# An antibody Fv against a Bursaphelenchus molybdopterin synthase sulfur carrier subunit

Target sequence: MPVKVLLFGKAAELAGKKETFLEVHGEIRYETLLSNVFDSLPELNTIRENCVIAVDQKYGSTNEWFHIKDNTEIAIIPPLSGG

Starting Fv, with heavy and light chains each numbered sequentially: VH: EVQLQESGPSLVKPSQTLSLTCSVTGDSVTFRARSWIRKFPGNKLEYMGYIDVIGETYYHPSLKSRISITRDTSKNQYYLQLNSVTTEDTATYYCASGQTSVWGAGTTVTVSS VL: DIVLTQSPATLSVTPGDSVSLSCRASQSVGSDLHWYQQKSHESPRLLIKYATTLESGIPSRFSGSGSGTDFTLSINSVETEDFGMYFCQQLYDLPFTFGGGTKLEIK

Backbone model:
């Protein structure tokens, strides 16, 4: 039921773990998926404007549609830091 | 449609524990971060804290020593416990979901002898 | 904590007037700022999310602008149902603080 979410870099630091699970299923636009992630994990808000979500290892883009299933992997990829 | 409804006592004595329940309908309590917010007399709003979808909590630093937010997935509810209350905790308490886009109706709690 | 300062504290207008409400943050919050309306005996209602995006079901006379530290809620041609309290909230960094509010009242 829950969908695996991989957290990288600053996202993992903010969440305190490298992997979690979210209840996100069905047909969803990139922007809605992004919103659902931050509705679920408010601790990630400081990277919201600059992070990218990948679905099954493919970077998402504005207005793109995804079909989220039980075996889908979602990755939260924070902005590259200068450090 | 997601709906939130607060319940609990309207009067609590100083030094006691305030316990409130938020009943969630329209989704599972684990689908979104769930927060508590209070509004003091004089219209000041305070974000008290949340429980996220994986069960991790955040608490406002000024409340950290006496606040607890928990949930019960079988009842589709989440809870606020505020220990050692004083009259300064008199407020209307709201539960809220996500990035505070959905709010409960609110419940007014008076702390008085 | 990020402090949000709303001004003016009270704004007295006649229905049909256009108004602007200010929210200023003590540090940049990007566009992570929401606007709420709260009428007497009601819970807050989200009007504008992320500084500029009108929430579904909210009349188009409401609009939001700004980014960083300076934000504005605008109401074109105020209607009688618009009177009440207006709050801003930053959702950039915890705790997600609120402004002190602006009361919109009939002149």
């Amino acid at each position: 039921m829950p969908v695996k979410v991989l957290l990288f870099g600053k996202a993992a630091e903010l969440a305190g773990k490298k992997e979690t699970f979210l209840e996100v299923h069905g047909e969803i636009r990139y922007e809605t998926l992004l919103s659902n992630v931050f509705d679920s994990l408010p601790e990630l808000n400081t990277i919201r404007e600059n992070c990218v979500i990948a679905v099954d290892q493919k970077y998402g883009s504005t207005n793109e549609w995804f079909h989220i299933k039980d075996n889908t992997e979602i990755a939260i990829i924070p902005p590259l830091s200068g450090g | 449609e997601v709906q939130l409804q607060e319940s609990g006592p309207s009067l609590v004595k100083p030094s006691q524990t305030l316990s409130l329940t938020c009943s969630v309908t329209g989704d599972s309590v684990t689908f979104r971060a769930r927060s508590w917010i209070r509004k003091f007399p004089g219209n000041k709003l305070e974000y008290m804290g949340y429980i996220d979808v994986i069960g991790e909590t955040y608490y406002h630093p000024s409340l950290k020593s006496r606040i607890s937010i928990t949930r019960d997935t079988s009842k589709n509810q989440y809870y606020l416990q505020l220990n050692s209350v004083t009259t300064e905790d008199t407020a209307t308490y709201y539960c809220a979901s996500g990035q505070t886009s959905v709010w409960g109706a609110g419940t007014t709690v008076t702390v008085s002898s | 904590d990020i402090v949000l300062t709303q001004s003016p504290a009270t704004l007295s207008v006649t229905p049909g007037d256009s108004v602007s409400l200010s929210c200023r943050a003590s540090q940049s919050v990007g566009s992570d700022l929401h606007w709420y309306q709260q009428k007497s005996h009601e819970s807050p209602r989200l009007l504008i999310k992320y500084a500029t995006t009108l929430e579904s079901g909210i009349p188009s006379r409401f609009s939001g602008s700004g980014s960083g530290t300076d934000f504005t809620l605008s109401i074109n041609s105020v209607e009688t149902e618009d009177f009440g309290m207006y709050f801003c909230q930053q959702l950039y960094d915890l705790p997600f603080t609120f402004g002190g509010g602006t009361k919109l009242e009939i002149k």

All structures and binding effects described here are computed estimates that only experiments could confirm.

## Heavy Y50H + light L91I

Heavy Y50H + light L91I was predicted to be detrimental to binding relative to the parent sequence, the best design up to that point. Heavy Tyr50, in CDR-H2, had rested on target Pro42 and hydrogen-bonded to both the backbone and side chain of target Glu43. Light Leu91, in CDR-L3, had bonded to target Asn45 through its backbone. The variant could not be placed reliably, so the shorter reach of histidine was only a possible cause.

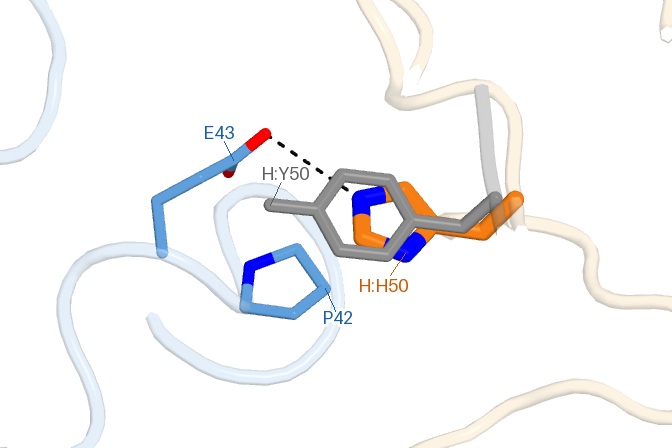
Heavy Y50H beside target Pro42 and Glu43, with the old side chain gray, the new one orange and target residues blue. In every panel, a dashed line is a polar contact in that particular model; the text counts only contacts that most of the models share.

## Heavy R32K

Binding strength for the heavy R32K variant seemed higher in the prediction than for the parent sequence. Arg32, in CDR-H1, had lain against target Asp39, whereas lysine only grazed target Asp39 and Ser40. The swap preserved a positive charge near an acidic residue, but the looser contact did not explain the gain. Lys32 was carried forward.

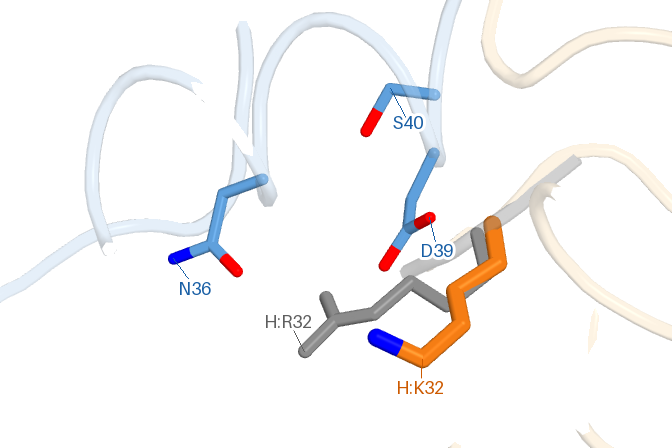
Heavy R32K near target Asn36, Asp39 and Ser40.

## Heavy Q99H

With heavy Q99H, predicted affinity fell sharply. Gln99, in CDR-H3, had hydrogen-bonded to the backbone of target Phe38 and to target Asn45, while its own backbone bonded to target Asp39. No dependable binding mode emerged for the variant. A rigid imidazole may have been unable to reproduce the bonding geometry of a flexible amide.

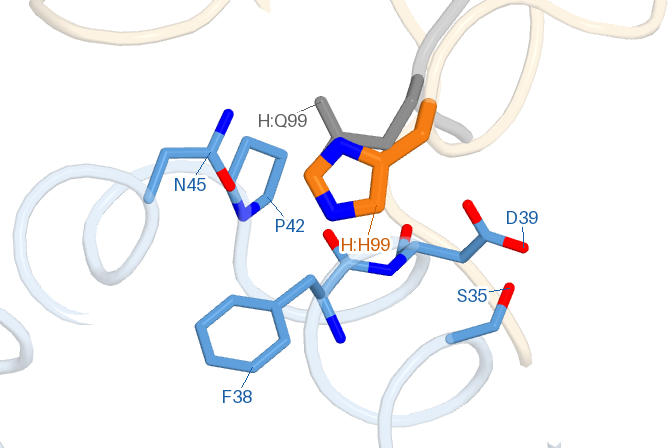
Heavy Q99H, overlaid on the parent's pose, among target Phe38, Asp39, Pro42 and Asn45.

## Heavy F31T + G98P + light D32M + F96P

Heavy F31T + G98P + light D32M + F96P was computed to be highly detrimental. In the parent, heavy Phe31 lay against target Glu23, heavy Gly98 skimmed target Asp39, light Asp32 formed a salt bridge with target Arg48, and light Phe96 covered target Pro42 and Asn45. The variant's placement was uncertain. Removing aromatic rings or constraining the CDR3 loops with proline could each have hurt.

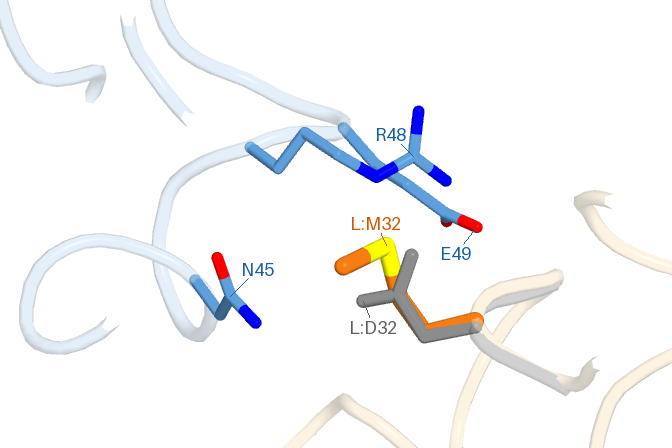
Light D32M, overlaid on the parent's pose, near target Asn45, Arg48 and Glu49.

## Heavy E56T + light D32L

Modelled binding for the heavy E56T + light D32L variant was stronger than for the parent sequence. Heavy Glu56, in CDR-H2, had by then only brushed target Lys17, and threonine made no lasting contact. Light Asp32, in CDR-L1, had paired with target Arg48 but also sat near the like charge of target Glu49. Leucine lay against both, suggesting that nonpolar contact and relief from repulsion could outweigh a salt bridge. Both swaps were retained, their separate effects unknown.

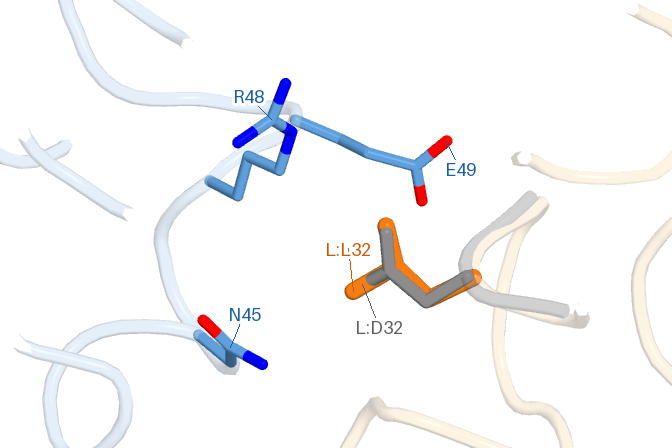
Light D32L beside target Asn45, Arg48 and Glu49.

## Heavy I54W + light S31K

With heavy I54W + light S31K, affinity was expected to decrease. Heavy Ile54 had touched target Lys17; tryptophan spread onto target Ala15 and Thr20 as well, hydrogen-bonding to the latter. Light Lys31 kept the backbone bond to target Glu49 but lost the one made by serine's hydroxyl, and formed no salt bridge. The backbone bond between heavy Val53 and target Ser40 also disappeared, so the added bulk may have displaced CDR-H2.

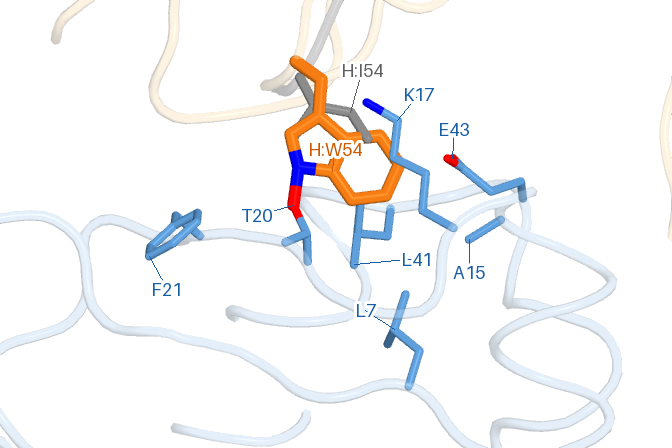
Heavy I54W near target Ala15, Lys17, Thr20 and Phe21.

## Heavy D52H + V53I

Heavy D52H + V53I was likely, by the calculation, to be severely detrimental. In CDR-H2, Asp52 had sat against target Leu41, close to the like charge of target Glu43, while Val53 touched target Ser40 and bonded to its backbone. The variant found no convincing pose. Any benefit from removing the negative charge may have been outweighed by crowding from the larger side chains.

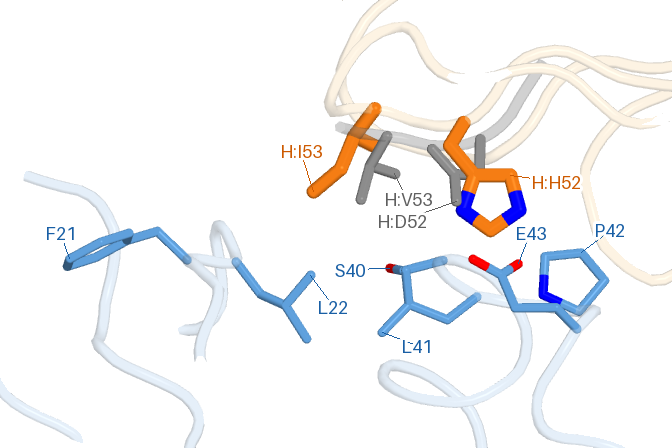
Heavy D52H + V53I, overlaid on the parent's pose, beside target Ser40, Leu41 and Glu43.

## Heavy V53P

Computed binding for the heavy V53P variant was weaker than for the parent sequence. Proline nestled against target Leu22 and Ser40 but, lacking an amide hydrogen, gave up valine's backbone bond to Ser40. Light Leu32 also left target Glu49. Heavy Asp52 gained a salt bridge with target Lys17 and light Leu94 reached target Glu43, but in this setting those gains apparently fell short.

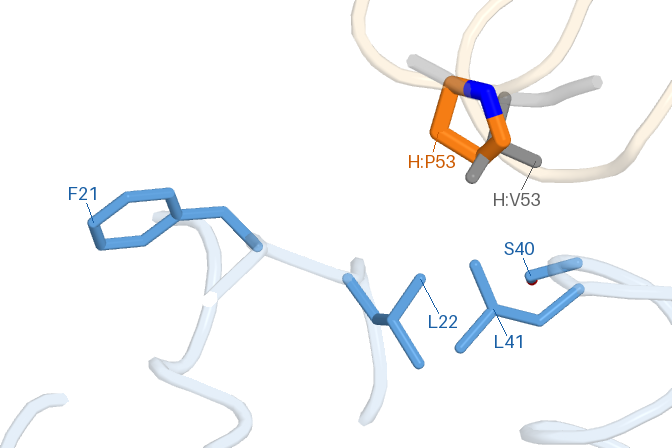
Heavy V53P near target Phe21, Leu22, Ser40 and Leu41.

## Light L32D + L91I

With light L32D + L91I, predicted affinity dropped steeply. Restoring Asp32 exchanged leucine's packing for the earlier salt bridge with target Arg48 and the repulsion from target Glu49. Ile91 kept the backbone bond to target Asn45, but light Phe96 lost touch with that residue, and heavy Val53 lost its bond to target Ser40. The result fitted a preference for leucine at light 32, although L91I had now appeared in two unfavorable variants and could have shared the blame.

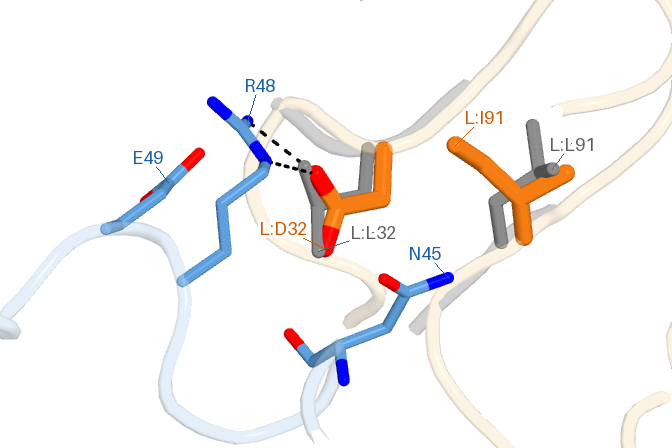
Light L32D + L91I near target Asn45, Arg48 and Glu49.

## Heavy G98E + light G30S

Heavy G98E + light G30S was predicted to be strongly detrimental. Both glycines had made only glancing contact, heavy Gly98 with target Asp39 and light Gly30 with target Glu49. The variant could not be positioned with confidence. Glutamate would have brought bulk and negative charge close to Asp39, a plausible cause that was not tested alone.

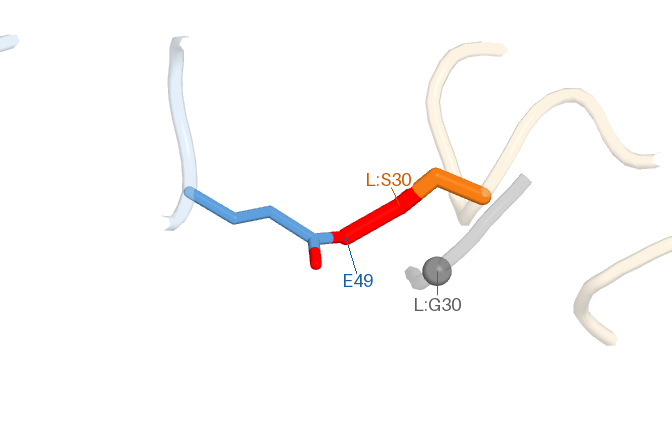
Light G30S beside target Glu49.

## Heavy D52Q

Binding for the heavy D52Q variant appeared far weaker in the model than for the parent sequence. Locally the swap looked favorable, replacing repulsion from target Glu43 with a hydrogen bond. However, the contact with target Leu41 vanished, as did the backbone bonds from heavy Val53 to target Ser40 and from heavy Gln99 to target Asp39. Light Leu32 also slipped off target Glu49. With these neighbors, the longer side chain seemed to unsettle the wider interface.

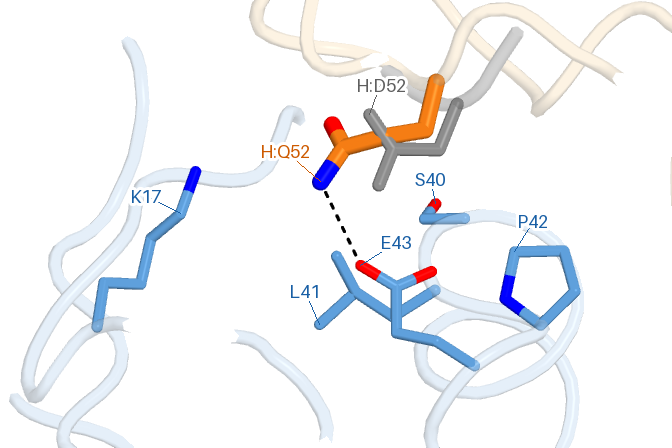
Heavy D52Q among target Lys17, Ser40, Leu41, Pro42 and Glu43.

## Heavy D52Q + V53P + I54V + Q99N

With heavy D52Q + V53P + I54V + Q99N, affinity was expected to increase. Gln52 now hydrogen-bonded to both target Lys17 and Glu43, Pro53 rested on target Ser40 without the backbone bond, and Val54 lay on target Phe21, where isoleucine had touched Lys17. The shorter Asn99 kept the bonds to target Phe38 and Asn45 and engaged target Asp39 through its side chain.

Elsewhere, heavy Ala33 settled against target Ser40 and light Tyr92 gained backbone bonds to target Thr46, while light Leu32, Asp93 and Phe96 lost some packing. D52Q and V53P had each been unfavorable alone, so their value evidently depended on the accompanying swaps. All four were carried forward.

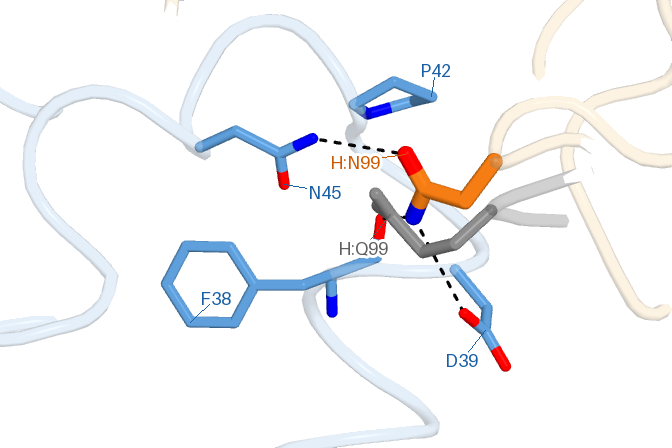
Heavy Q99N among target Phe38, Asp39, Pro42 and Asn45.

## Light Y50V + Y92F

Light Y50V + Y92F was computed to impair binding greatly. Tyr50, in CDR-L2, had lain against target Arg48, and valine kept no steady contact there. Phe92 stayed on target Thr46 and preserved the backbone-to-backbone bond, though not the bond to its side chain. Aromatic rings pair well with arginine, making the loss at light 50 a reasonable suspect.

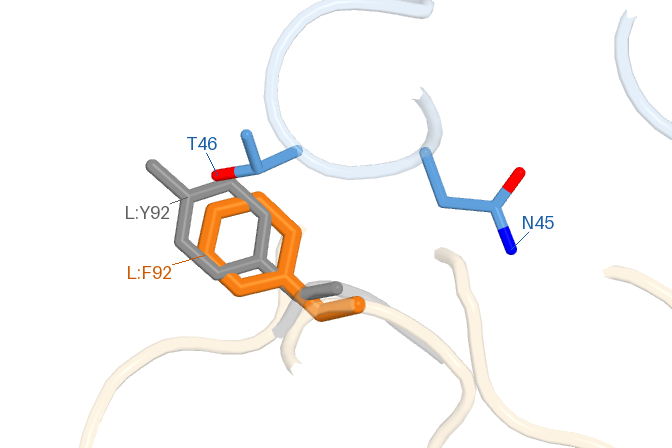
Light Y92F beside target Asn45 and Thr46.

## Light Y50L + L94N

Predicted binding for the light Y50L + L94N variant was much weaker than for the parent sequence. Leu50 scarcely reached target Arg48, and Asn94 only skimmed target Glu43, against which leucine had rested. Light Tyr92 also lost its backbone bonds to target Thr46. Again an aliphatic residue seemed a poor substitute for light Tyr50, though it was never tried in isolation.

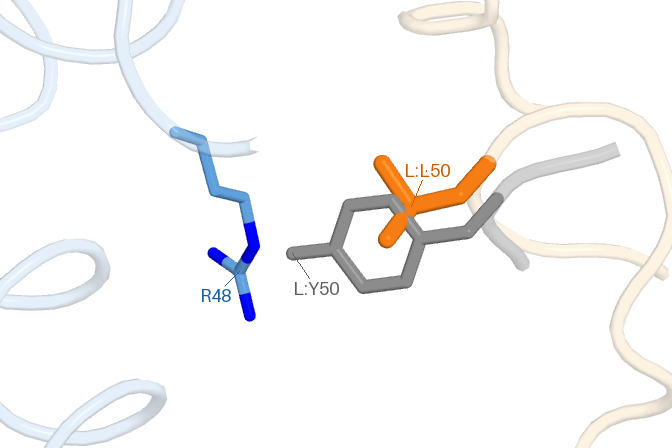
Light Y50L beside target Arg48.

## Light G30W + D93P

With light G30W + D93P, modelled affinity decreased greatly. Trp30 extended glycine's faint contact into packing against target Glu49 and Asn50, while Pro93, like aspartate, hardly touched target Thr46. The neighboring light Tyr92 lost its backbone bonds to Thr46, and heavy Thr56 lost a hydrogen bond it had acquired with target Lys17. Proline may have distorted CDR-L3, or tryptophan may have shifted the whole Fv.

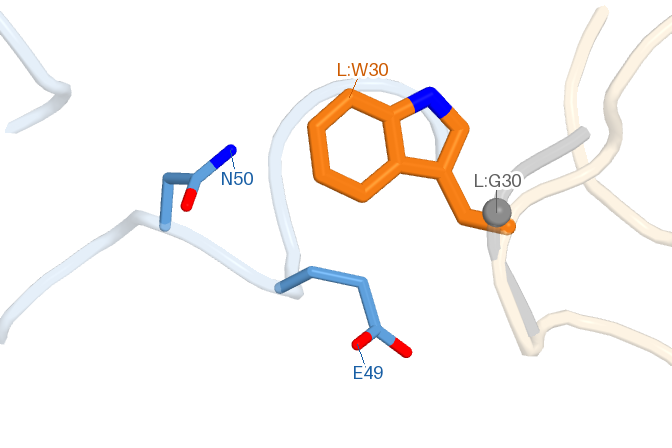
Light G30W near target Glu49 and Asn50.

## Heavy T56D + light G30N

Heavy T56D + light G30N was predicted to be beneficial relative to the parent sequence. Heavy Asp56 turned threonine's hydrogen bond with target Lys17 into a salt bridge. Light Asn30 lay against target Glu49 more fully than glycine had, and light Leu32 regained its contact there. Charge pairing and a modest gain in packing could both have contributed, and both swaps were kept.

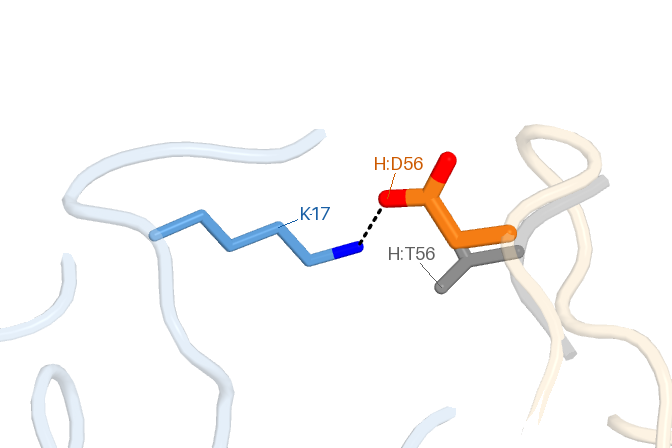
Heavy T56D beside target Lys17.

## Heavy N99L + light S31Y

Computed binding for the heavy N99L + light S31Y variant was far below that of the parent sequence. Heavy Leu99 touched target Pro42 but could not replace asparagine's hydrogen bonds to target Phe38, Asp39 and Asn45. Light Tyr31 lost serine's backbone bond to target Glu49 and only grazed target Arg48. Heavy Phe31 and Ala33 lost their backbone bonds to target Ser40 and Asp39. New light-chain contacts, including bonds from Asn30 to Glu49 and Tyr50 to Asp39, apparently could not compensate.

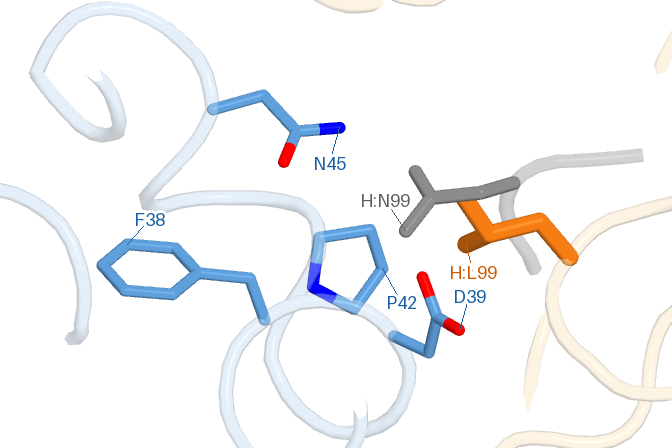
Heavy N99L among target Phe38, Asp39, Pro42 and Asn45.

## The final design and what the predictions favor

The best design was the heavy T56D + light G30N variant, which differed from the start by heavy R32K + D52Q + V53P + I54V + E56D + Q99N and light G30N + D32L. Its interface was modelled with confidence, and its predicted binding was far better than that of the starting Fv.

Final sequence: VH: EVQLQESGPSLVKPSQTLSLTCSVTGDSVTFKARSWIRKFPGNKLEYMGYIQPVGDTYYHPSLKSRISITRDTSKNQYYLQLNSVTTEDTATYYCASGNTSVWGAGTTVTVSS VL: DIVLTQSPATLSVTPGDSVSLSCRASQSVNSLLHWYQQKSHESPRLLIKYATTLESGIPSRFSGSGSGTDFTLSINSVETEDFGMYFCQQLYDLPFTFGGGTKLEIK

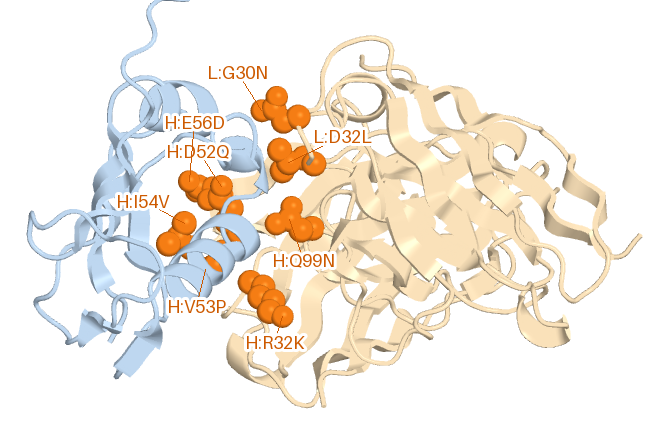
The final complex, with the target pale blue, the binder pale orange and side chains that differ from the start as orange spheres.

The target's stretch from Phe38 to Glu49 carried most of the interface. The predictions favored an amide at heavy 99 to bond with target Phe38, Asp39 and Asn45, supported by backbone bonds from heavy Phe31, heavy Ala33, light Leu91 and light Tyr92. The best designs kept aromatic rings at heavy 50 and light 96 over target Pro42, and at light 50 against target Arg48, with lysine preferred to arginine at heavy 32.

Around target Lys17, Phe21 and Glu43, the predictions favored heavy Gln52, Pro53 and Val54 as a set, accompanied by Asn99, with an acidic residue at heavy 56 facing Lys17. Near target Arg48 and Glu49, they favored uncharged light-chain residues: Asn30, Ser31 and Leu32.

Changes to avoid, mostly judged from combined swaps, included acidic residues beside target Asp39 or Glu49, histidine or leucine at heavy 99, aliphatic residues at light 50, prolines in the CDR3 loops, and tryptophans whose added contact came with the loss of backbone hydrogen bonds.